User: What surface does this antibody Fv cover on its target, a DUF2007 domain-containing protein from Bacteroidota?

Target: MEDKLVTLKNYETMVDAMFDQELLRENNIESSIYNEDTVELLPMFGEINDGLRIVVLQNDLEEATKILEDYKNAIDE

Starting Fv: VH: QVQLVQSGAEVKKPGASVKVSCKAFGYTFTKYLMHWVRQAPGQGLEWVGWIIIRSGATRYAQKFQGRVTMTRDTSISTAYMELSRLRSDDTAVYYCARAKRIGGVFYMAYWGQGTMVTVSS VL: DIQMTQSPSSVSASVGDRVTIACQASQSIRLNVNWYQQRPGKAPQLLIYKADNLESGVPSRFSGSGSGTDFTLTINSLQPEDFATYYCQQYKFWRYTFGGGTKLEIK

The two are predicted to dock like this:
């Protein structure tokens, strides 16, 4: 079974995506940031939403989601 | 209350380095990123870079790449910006600014008082 | 880098006047613009975030509008404390950029 890339989260801004990617990296989850212009260049991915987003391996999706939610709940104002 | 207190004014000669500090109060220092912004006398605002406090990861404006280093010491809740090989056109007030995160987006809402750095021969 | 072009660079106005300041981005930034107020000798203060949201404590005489590349800050019924320099700033991309500023002076 191939593990495919899936969208974890869509972002309005690059800094927010970079902040979350750093958090994922520190928790040993690999991720990639795709911007609005990259969707058409990488057709091999499964379901990729338009716009700025972070993608992860499908097997990491549940863990990555929880990491981001836990951190967001700790810092949002 | 969120407060950022910066180090005092500096006078430097061309070719030297300066290190400006920004001590944070009233929040969990490691949970946010810090921006640095400068303003030459009579001029507009210019973004220098940011640092993610928890990890130390940095991004710099292209014109400062190779001359600026942003660091932090989490034990004393202090961020630093060091600018090397100073030139007279580096004369400016240097601000630290903490982003306020609203709905997952960062906004520069909290500013230090500024540190004047004067570079003269 | 995304360039932010502000106009006018300065404006003279009287207390009670309505002033409009424009900011244009060199490419679409959708709603990702902030506005700052800077009084002489002071640090900038966040005034409006995400094009049209007032920061806490900002009087309702301030408003923002626009999307894409064209943005406007409007101040209705100017007060003495509003004479300051105003900056737009994009945060769509991680290399933040500011507009050149608009100095609002008392007539």
């Amino acid at each position: 079974m191939e593990d495919k890339l899936v969208t974890l989260k869509n972002y309005e801004t690059m800094v927010d995506a970079m902040f979350d990617q750093e958090l994922l990296r520190e928790n040993n989850i690999e991720s990639s940031i795709y911007n609005e212009d990259t969707v058409e260049l990488l057709p091999m991915f499964g379901e990729i939403n338009d716009g700025l987003r972070i993608v992860v391996l499908q097997n990491d999706l549940e863990e990555a989601t929880k990491i981001l939610e836990d951190y967001k709940n700790a810092i949002d104002e | 209350q969120v407060q950022l207190v910066q180090s005092g004014a500096e006078v430097k000669k061309p070719g030297a380095s300066v290190k400006v500090s920004c001590k944070a109060f009233g929040y969990t220092f490691t949970k946010y990123l810090m921006h640095w912004v400068r303003q030459a006398p009579g001029q507009g605002l210019e973004w220098v870079g940011w640092i993610i406090i928890r990890s130390g990861a940095t991004r710099y404006a292209q014109k400062f790449q190779g001359r600026v280093t942003m660091t932090r010491d989490t034990s004393i809740s202090t961020a630093y910006m060091e600018l090397s090989r100073l030139r007279s056109d580096d004369t400016a007030v240097y601000y630290c600014a903490r982003a306020k995160r609203i709905g997952g987006v960062f906004y520069m809402a909290y500013w230090g008082q500024g540190t004047m750095v004067t570079v003269s021969s | 880098d995304i360039q932010m072009t502000q106009s006018p660079s300065s404006v003279s106005a009287s207390v009670g006047d309505r002033v409009t300041i424009a900011c244009q981005a060199s490419q679409s930034i959708r709603l990702n613009v902030n506005w700052y107020q800077q009084r002489p000798g002071k640090a900038p203060q966040l005034l409006i975030y995400k094009a049209d949201n007032l920061e806490s404590g900002v009087p309702s005489r301030f408003s923002g509008s626009g999307s894409g590349t064209d943005f406007t800050l409007t101040i209705n019924s100017l007060q003495p404390e509003d004479f300051a320099t105003y900056y737009c700033q994009q945060y769509k991309f991680w290399r933040y950029t500011f507009g050149g500023g608009t100095k609002l002076e008392i007539k």

Expert: It covers a helix bearing hydrophobic Met14, Val15, Met18, Phe19 and Leu23 beside acidic Asp16, Asp20, Glu22 and Glu26. It also reaches the preceding loop and the target's tail, from Tyr71 to Glu77. All structures and binding effects here are computed, not measured.

Numbering is sequential along each chain. Antibody residues are marked heavy or light, and the rest are the target's. Each variant builds on the baseline, the best design so far.

User: What does heavy T30S+Y110R with light W94M do?

Expert: Heavy Thr30 grazes Tyr71, heavy Tyr110 hydrogen-bonds to Glu77, and light Trp94 rests on Met14 and Met18. The variant is predicted to bind worse. Serine makes no steady contact, arginine only brushes Glu77, and methionine keeps just Met14. The lost bond and reduced packing may both matter.

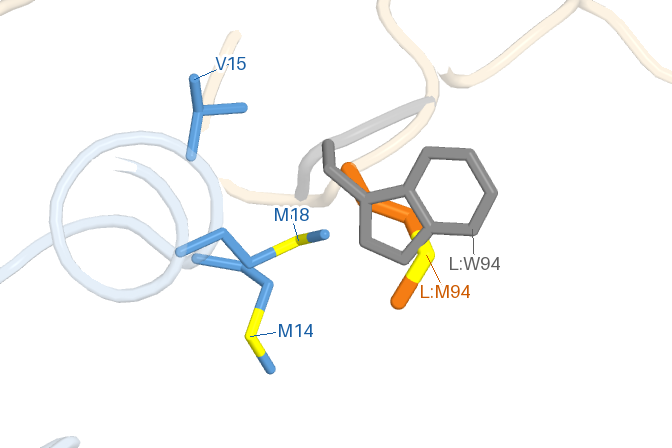
Light W94M beside Met14, Val15 and Met18, with the old side chain gray, the new one orange and target residues blue. Each close-up shows one of several predicted models, with close polar atoms joined by dashes; only those that persist from model to model count as bonds in the text.

User: And heavy I52L+Y110F with light N32D+Y96I?

Expert: Heavy Ile52 lies against Phe19 and Glu22, and light Tyr96 against Val15. Heavy Tyr110 bonds to Glu77, and light Asn32 to Glu12's backbone. Predicted affinity falls. Leucine keeps its neighbors, but both hydrogen bonds go, Val15 is scarcely touched, and the aspartate sits near Glu12, which probably repels it.

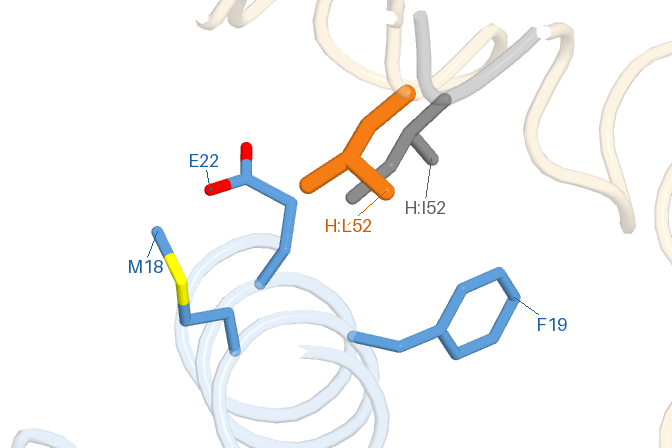
Heavy I52L beside Met18, Phe19 and Glu22.

User: What about heavy G103D+G104I+V105L in CDR-H3?

Expert: Both glycines skim the target, while heavy Val105 meets Asp16. The calculation disfavors these swaps. Leucine adds Phe19 and a backbone hydrogen bond to Asp16, but heavy Arg98 and Lys100 both lose Glu77. Replacing flexible glycines may reshape the loop.

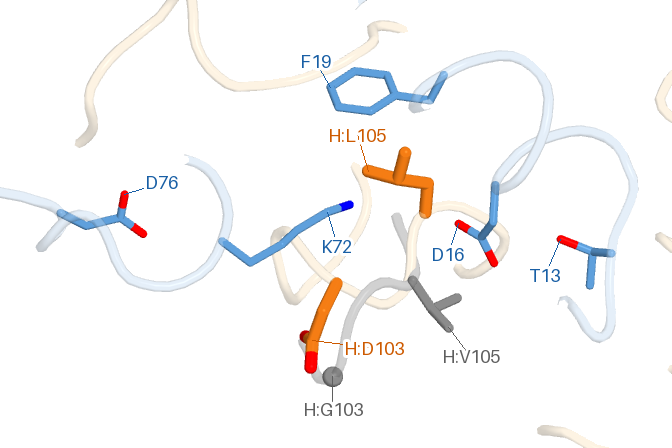
Heavy G103D+V105L near Asp16, Phe19, Lys72 and Asp76.

User: How does heavy R54Y+S55A+Y110V with light Y96F fare?

Expert: Heavy Arg54 touches Leu23 and salt-bridges Glu26, heavy Ser55 bonds to Glu22, heavy Tyr110 bonds to Glu77, and light Tyr96 covers Val15. Predicted affinity is about unchanged, so the baseline stays. The new tyrosine spreads over Phe19, Glu22, Leu23 and Glu26, perhaps offsetting the lost polar bonds, while phenylalanine keeps Val15.

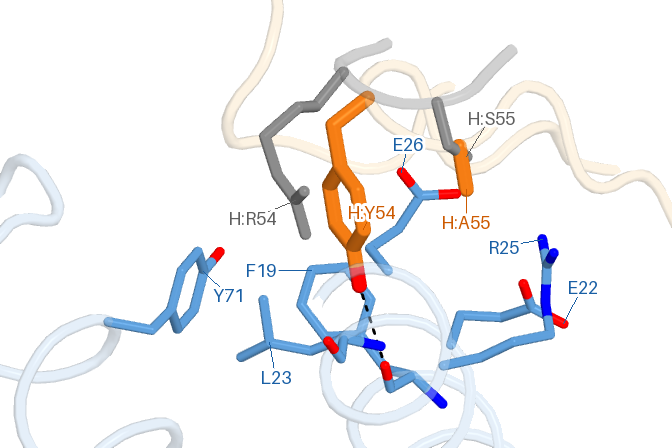
Heavy R54Y+S55A beside Phe19, Glu22, Leu23 and Glu26.

User: And heavy S55R+G104A+V105W with light N32D?

Expert: Heavy Ser55 bonds to Glu22, heavy Gly104 and heavy Val105 lie by Asp16, and light Asn32 bonds to Glu12's backbone. The modelled interaction gets much weaker. No reliable pose emerges, so crowding by the larger side chains is only a guess.

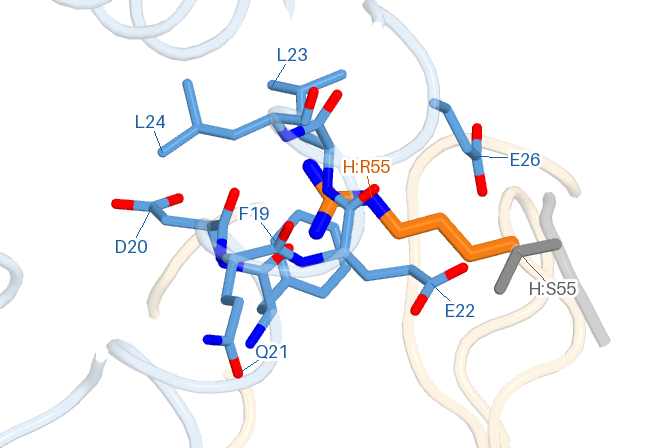
Heavy S55R, overlaid on the baseline's pose, near Glu22 and Glu26.

User: What happens with heavy K31R+Y32R+R54K and light N32T?

Expert: Heavy Lys31 and heavy Tyr32 rest on Ile75, heavy Arg54 pairs with Glu26, and light Asn32 bonds to Glu12's backbone. This set is predicted to weaken binding. Heavy Arg32 gains a salt bridge to Glu77, but the new lysine and threonine hardly reach their partners, and other Glu77 contacts vanish. The losses seem to outweigh the gain.

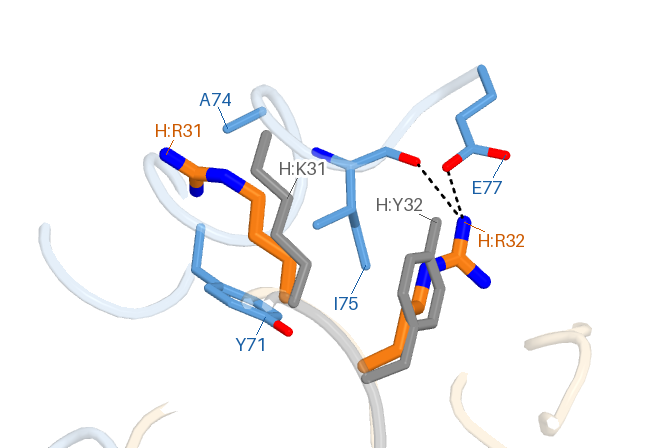
Heavy K31R+Y32R beside Tyr71, Ile75 and Glu77.

User: What about heavy Y32N+W50Y with light R30K+K92E?

Expert: Heavy Tyr32 holds Ile75, and heavy Trp50 covers Val15 and Met18. Light Arg30 salt-bridges Glu12, as light Lys92 does Glu36. Predicted affinity falls sharply. The new contacts are uncertain, though placing glutamate near Glu36 and shrinking the tryptophan are plausible costs.

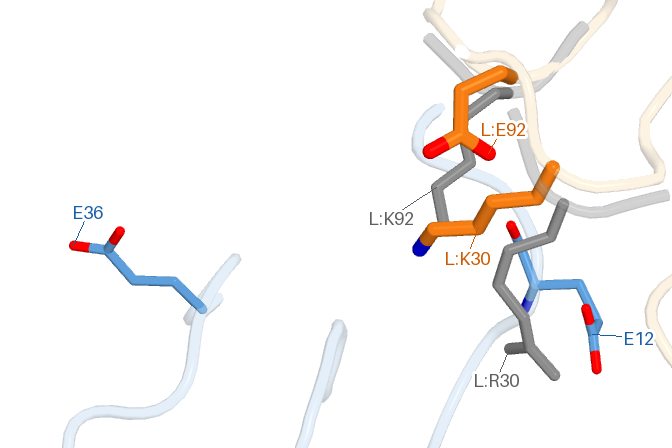
Light R30K+K92E with Glu12 and Glu36.

User: And heavy R54W+S55N with light Y96L?

Expert: Heavy Arg54 meets Leu23 and Glu26, heavy Ser55 bonds to Glu22, and light Tyr96 covers Val15. The variant is predicted to bind about as well and is not kept. Tryptophan lies across Glu22, Leu23 and Glu26, and asparagine preserves the Glu22 bond. Added packing may balance the lost salt bridge and a looser hold on Val15.

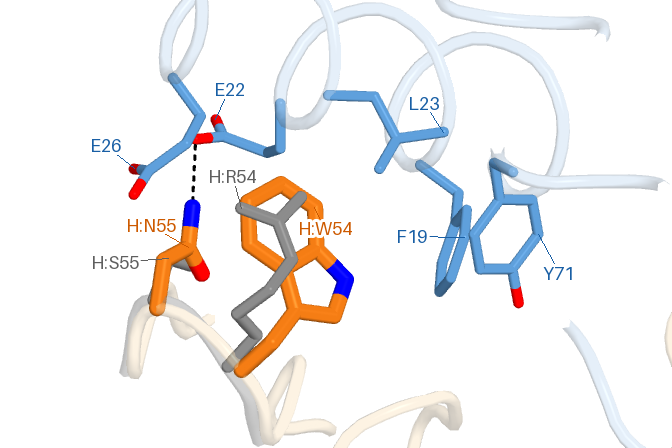
Heavy R54W+S55N beside Glu22, Leu23 and Glu26.

User: How about heavy W50V+R54G+R101Y with light K92L?

Expert: Heavy Trp50 covers Val15 and Met18, while heavy Arg54, heavy Arg101 and light Lys92 pair with Glu26, Asp20 and Glu36, respectively. The calculation strongly disfavors this variant and cannot place it with confidence. Removing positive charges and a large ring together probably strips away too much of the interface.

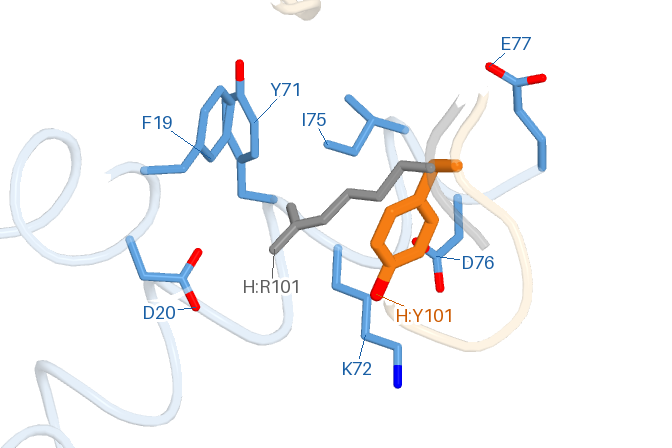
Heavy R101Y, overlaid on the baseline's pose, near Asp20, Ile75 and Glu77.

User: What does heavy K31H with light N32L+W94E do?

Expert: Heavy Lys31 touches Ile75 and bonds through its backbone to Tyr71. Light Asn32 bonds to Glu12's backbone, and light Trp94 rests on Met14 and Met18. Predicted affinity rises, making this the baseline. Histidine adds Ala74, leucine settles against Glu12 and Thr13, and glutamate still contacts both methionines, though heavy Tyr110 loses its bond to Glu77. Closer packing may explain the gain, but no swap is isolated.

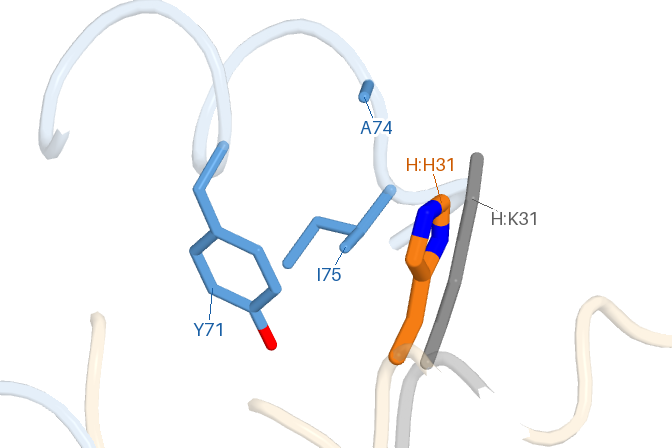
Heavy K31H beside Tyr71, Ala74 and Ile75.

User: And heavy H31R+I53P+F106W?

Expert: Heavy His31 meets Tyr71, Ala74 and Ile75, heavy Ile53 has no lasting contact, and heavy Phe106 touches Phe19 and bonds through its backbone to Asp16. The modelled interaction gets weaker. Tryptophan gains Ile75, while arginine loses Ala74. These contacts do not clearly explain the result, though proline might strain CDR-H2.

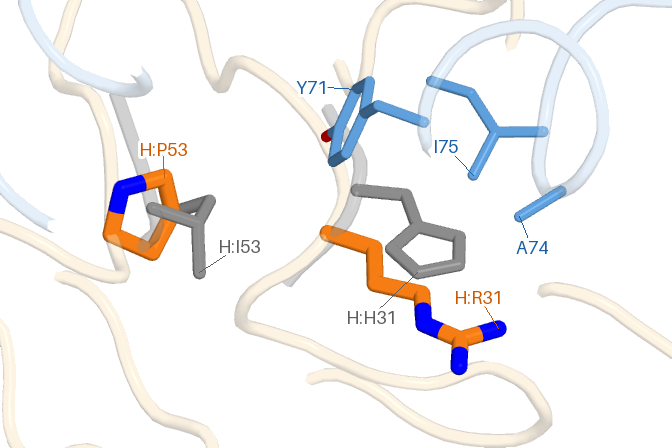
Heavy H31R+I53P with Tyr71, Ala74 and Ile75.

User: What about heavy R54F alone?

Expert: In this baseline, heavy Arg54 simply leans on Glu26. The swap is predicted to strengthen binding and is carried forward. Phenylalanine spans Phe19, Glu22, Leu23 and Glu26, probably because a ring suits the hydrophobic residues and the glutamates' carbon stems. Tyrosine and tryptophan cover similar ground, and their companion swaps may mask a benefit.

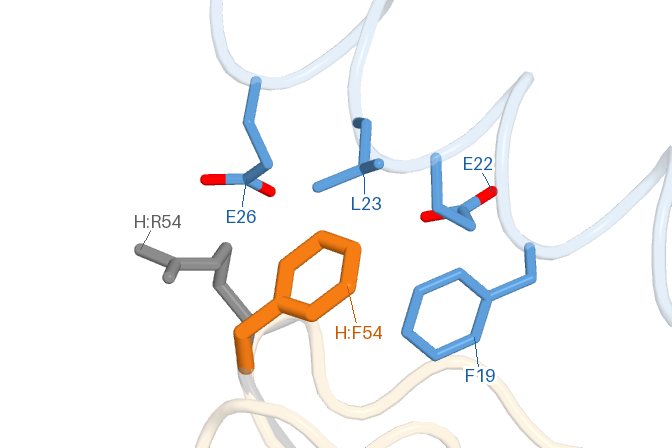
Heavy R54F beside Phe19, Glu22, Leu23 and Glu26.

User: How does heavy A57L+M108I+A109V with light Y91N fare?

Expert: Heavy Ala57 touches Glu22 and light Tyr91 touches Thr13, while heavy Met108 and heavy Ala109 have no steady target contact. The calculation favors this variant, which becomes the baseline. Leucine stays on Glu22, asparagine only grazes Thr13, and heavy Arg101 gains packing and a hydrogen bond with Asp16 while no longer sitting near the like-charged Lys9. The benefit may be indirect, through a shift in CDR-H3.

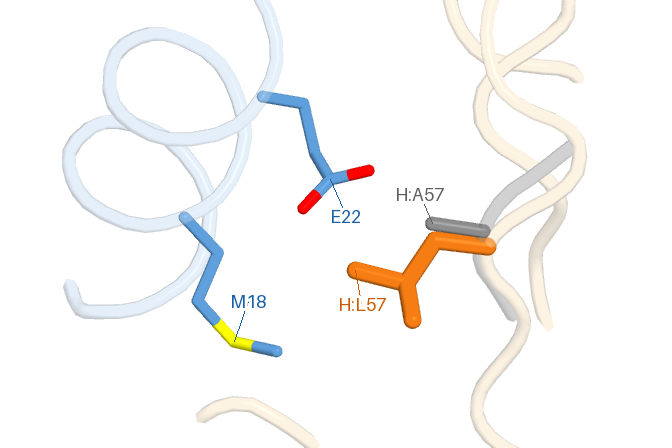
Heavy A57L beside Met18 and Glu22.

User: And heavy H31N+I102L with light R30S?

Expert: Heavy His31 lies against Tyr71, Ala74 and Ile75, while heavy Ile102 and light Arg30 lack stable contacts here. Predicted affinity holds roughly level, and the baseline stands. Asparagine loses Ala74 but keeps Ile75 and the backbone bond to Tyr71, which may suffice.

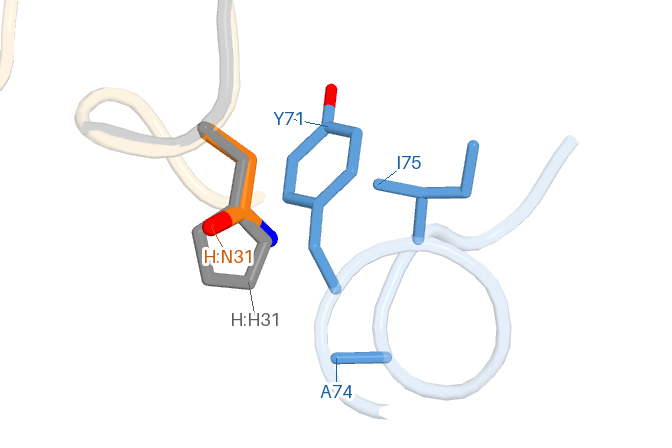
Heavy H31N beside Tyr71, Ala74 and Ile75.

User: What about heavy H31V alone?

Expert: This replaces the same histidine on Tyr71, Ala74 and Ile75. The modelled interaction is about as strong, so histidine stays. Valine also retains the backbone bond and packing on Tyr71 and Ile75, suggesting that the Ala74 contact is dispensable.

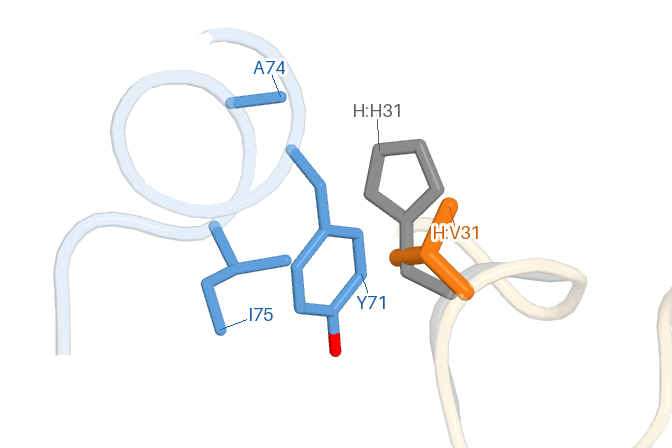
Heavy H31V beside Tyr71, Ala74 and Ile75.

User: And heavy Y27R+Y32I+I52W+R101K?

Expert: Heavy Tyr27 grazes Asp76, and heavy Tyr32 bonds to that residue's backbone. Heavy Ile52 meets Phe19 and Glu22, and heavy Arg101 salt-bridges Asp16 and Asp20. The variant is predicted to bind far worse. Both tyrosine contacts disappear, and lysine makes neither bridge. Tryptophan reaches further, to Leu23 and Tyr71, but may be what displaces heavy Phe54 from Phe19 and Glu22.

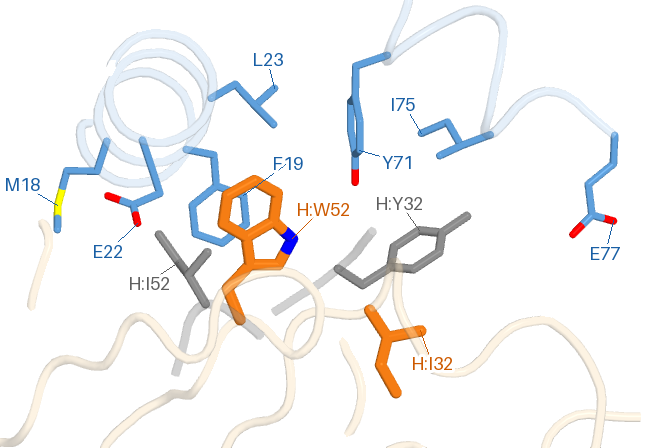
Heavy Y32I+I52W with Phe19, Glu22, Leu23, Tyr71 and Ile75.

User: Which design comes out best overall?

Expert: The one carrying heavy K31H+R54F+A57L+M108I+A109V and light N32L+Y91N+W94E. It is predicted to bind far better than the start, with a confidently modelled interface.

Its sequence: VH: QVQLVQSGAEVKKPGASVKVSCKAFGYTFTHYLMHWVRQAPGQGLEWVGWIIIFSGLTRYAQKFQGRVTMTRDTSISTAYMELSRLRSDDTAVYYCARAKRIGGVFYIVYWGQGTMVTVSS VL: DIQMTQSPSSVSASVGDRVTIACQASQSIRLLVNWYQQRPGKAPQLLIYKADNLESGVPSRFSGSGSGTDFTLTINSLQPEDFATYYCQQNKFERYTFGGGTKLEIK

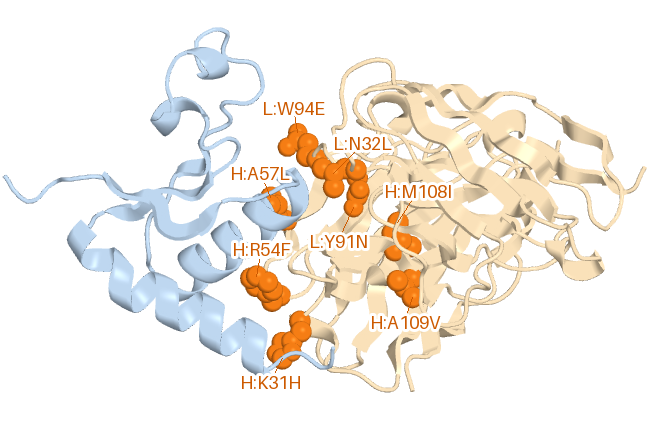
The whole final complex, with the target pale blue, the binder pale orange and side chains that differ from the start as orange spheres.

User: So what does this target want from a binder?

Expert: The predictions favor hydrophobic cover along the helix. The clearest case is phenylalanine at heavy 54, the only gain traced to a single swap. Heavy Trp50, heavy Ile52, heavy Phe106 and light Tyr96 help cover Val15, Met18 and Phe19, while light Leu32 lies on Glu12 and Thr13.

Around that patch, the favored design meets the acids with heavy Arg101 at Asp16 and Asp20, and a small hydrogen-bonding side chain, heavy Ser55, at Glu22. Backbone bonds run from heavy 31 to Tyr71, heavy 106 to Asp16 and light 92 to Met14. Heavy 31 accepts histidine, asparagine or valine about equally.

The calculation disfavors variants that put an acid at light 32 or 92, shrink heavy Trp50, or replace heavy Tyr32, heavy Arg101 or the CDR-H3 glycines. Those swaps appear only in combinations, so each is a risk to avoid whose individual cost remains uncertain.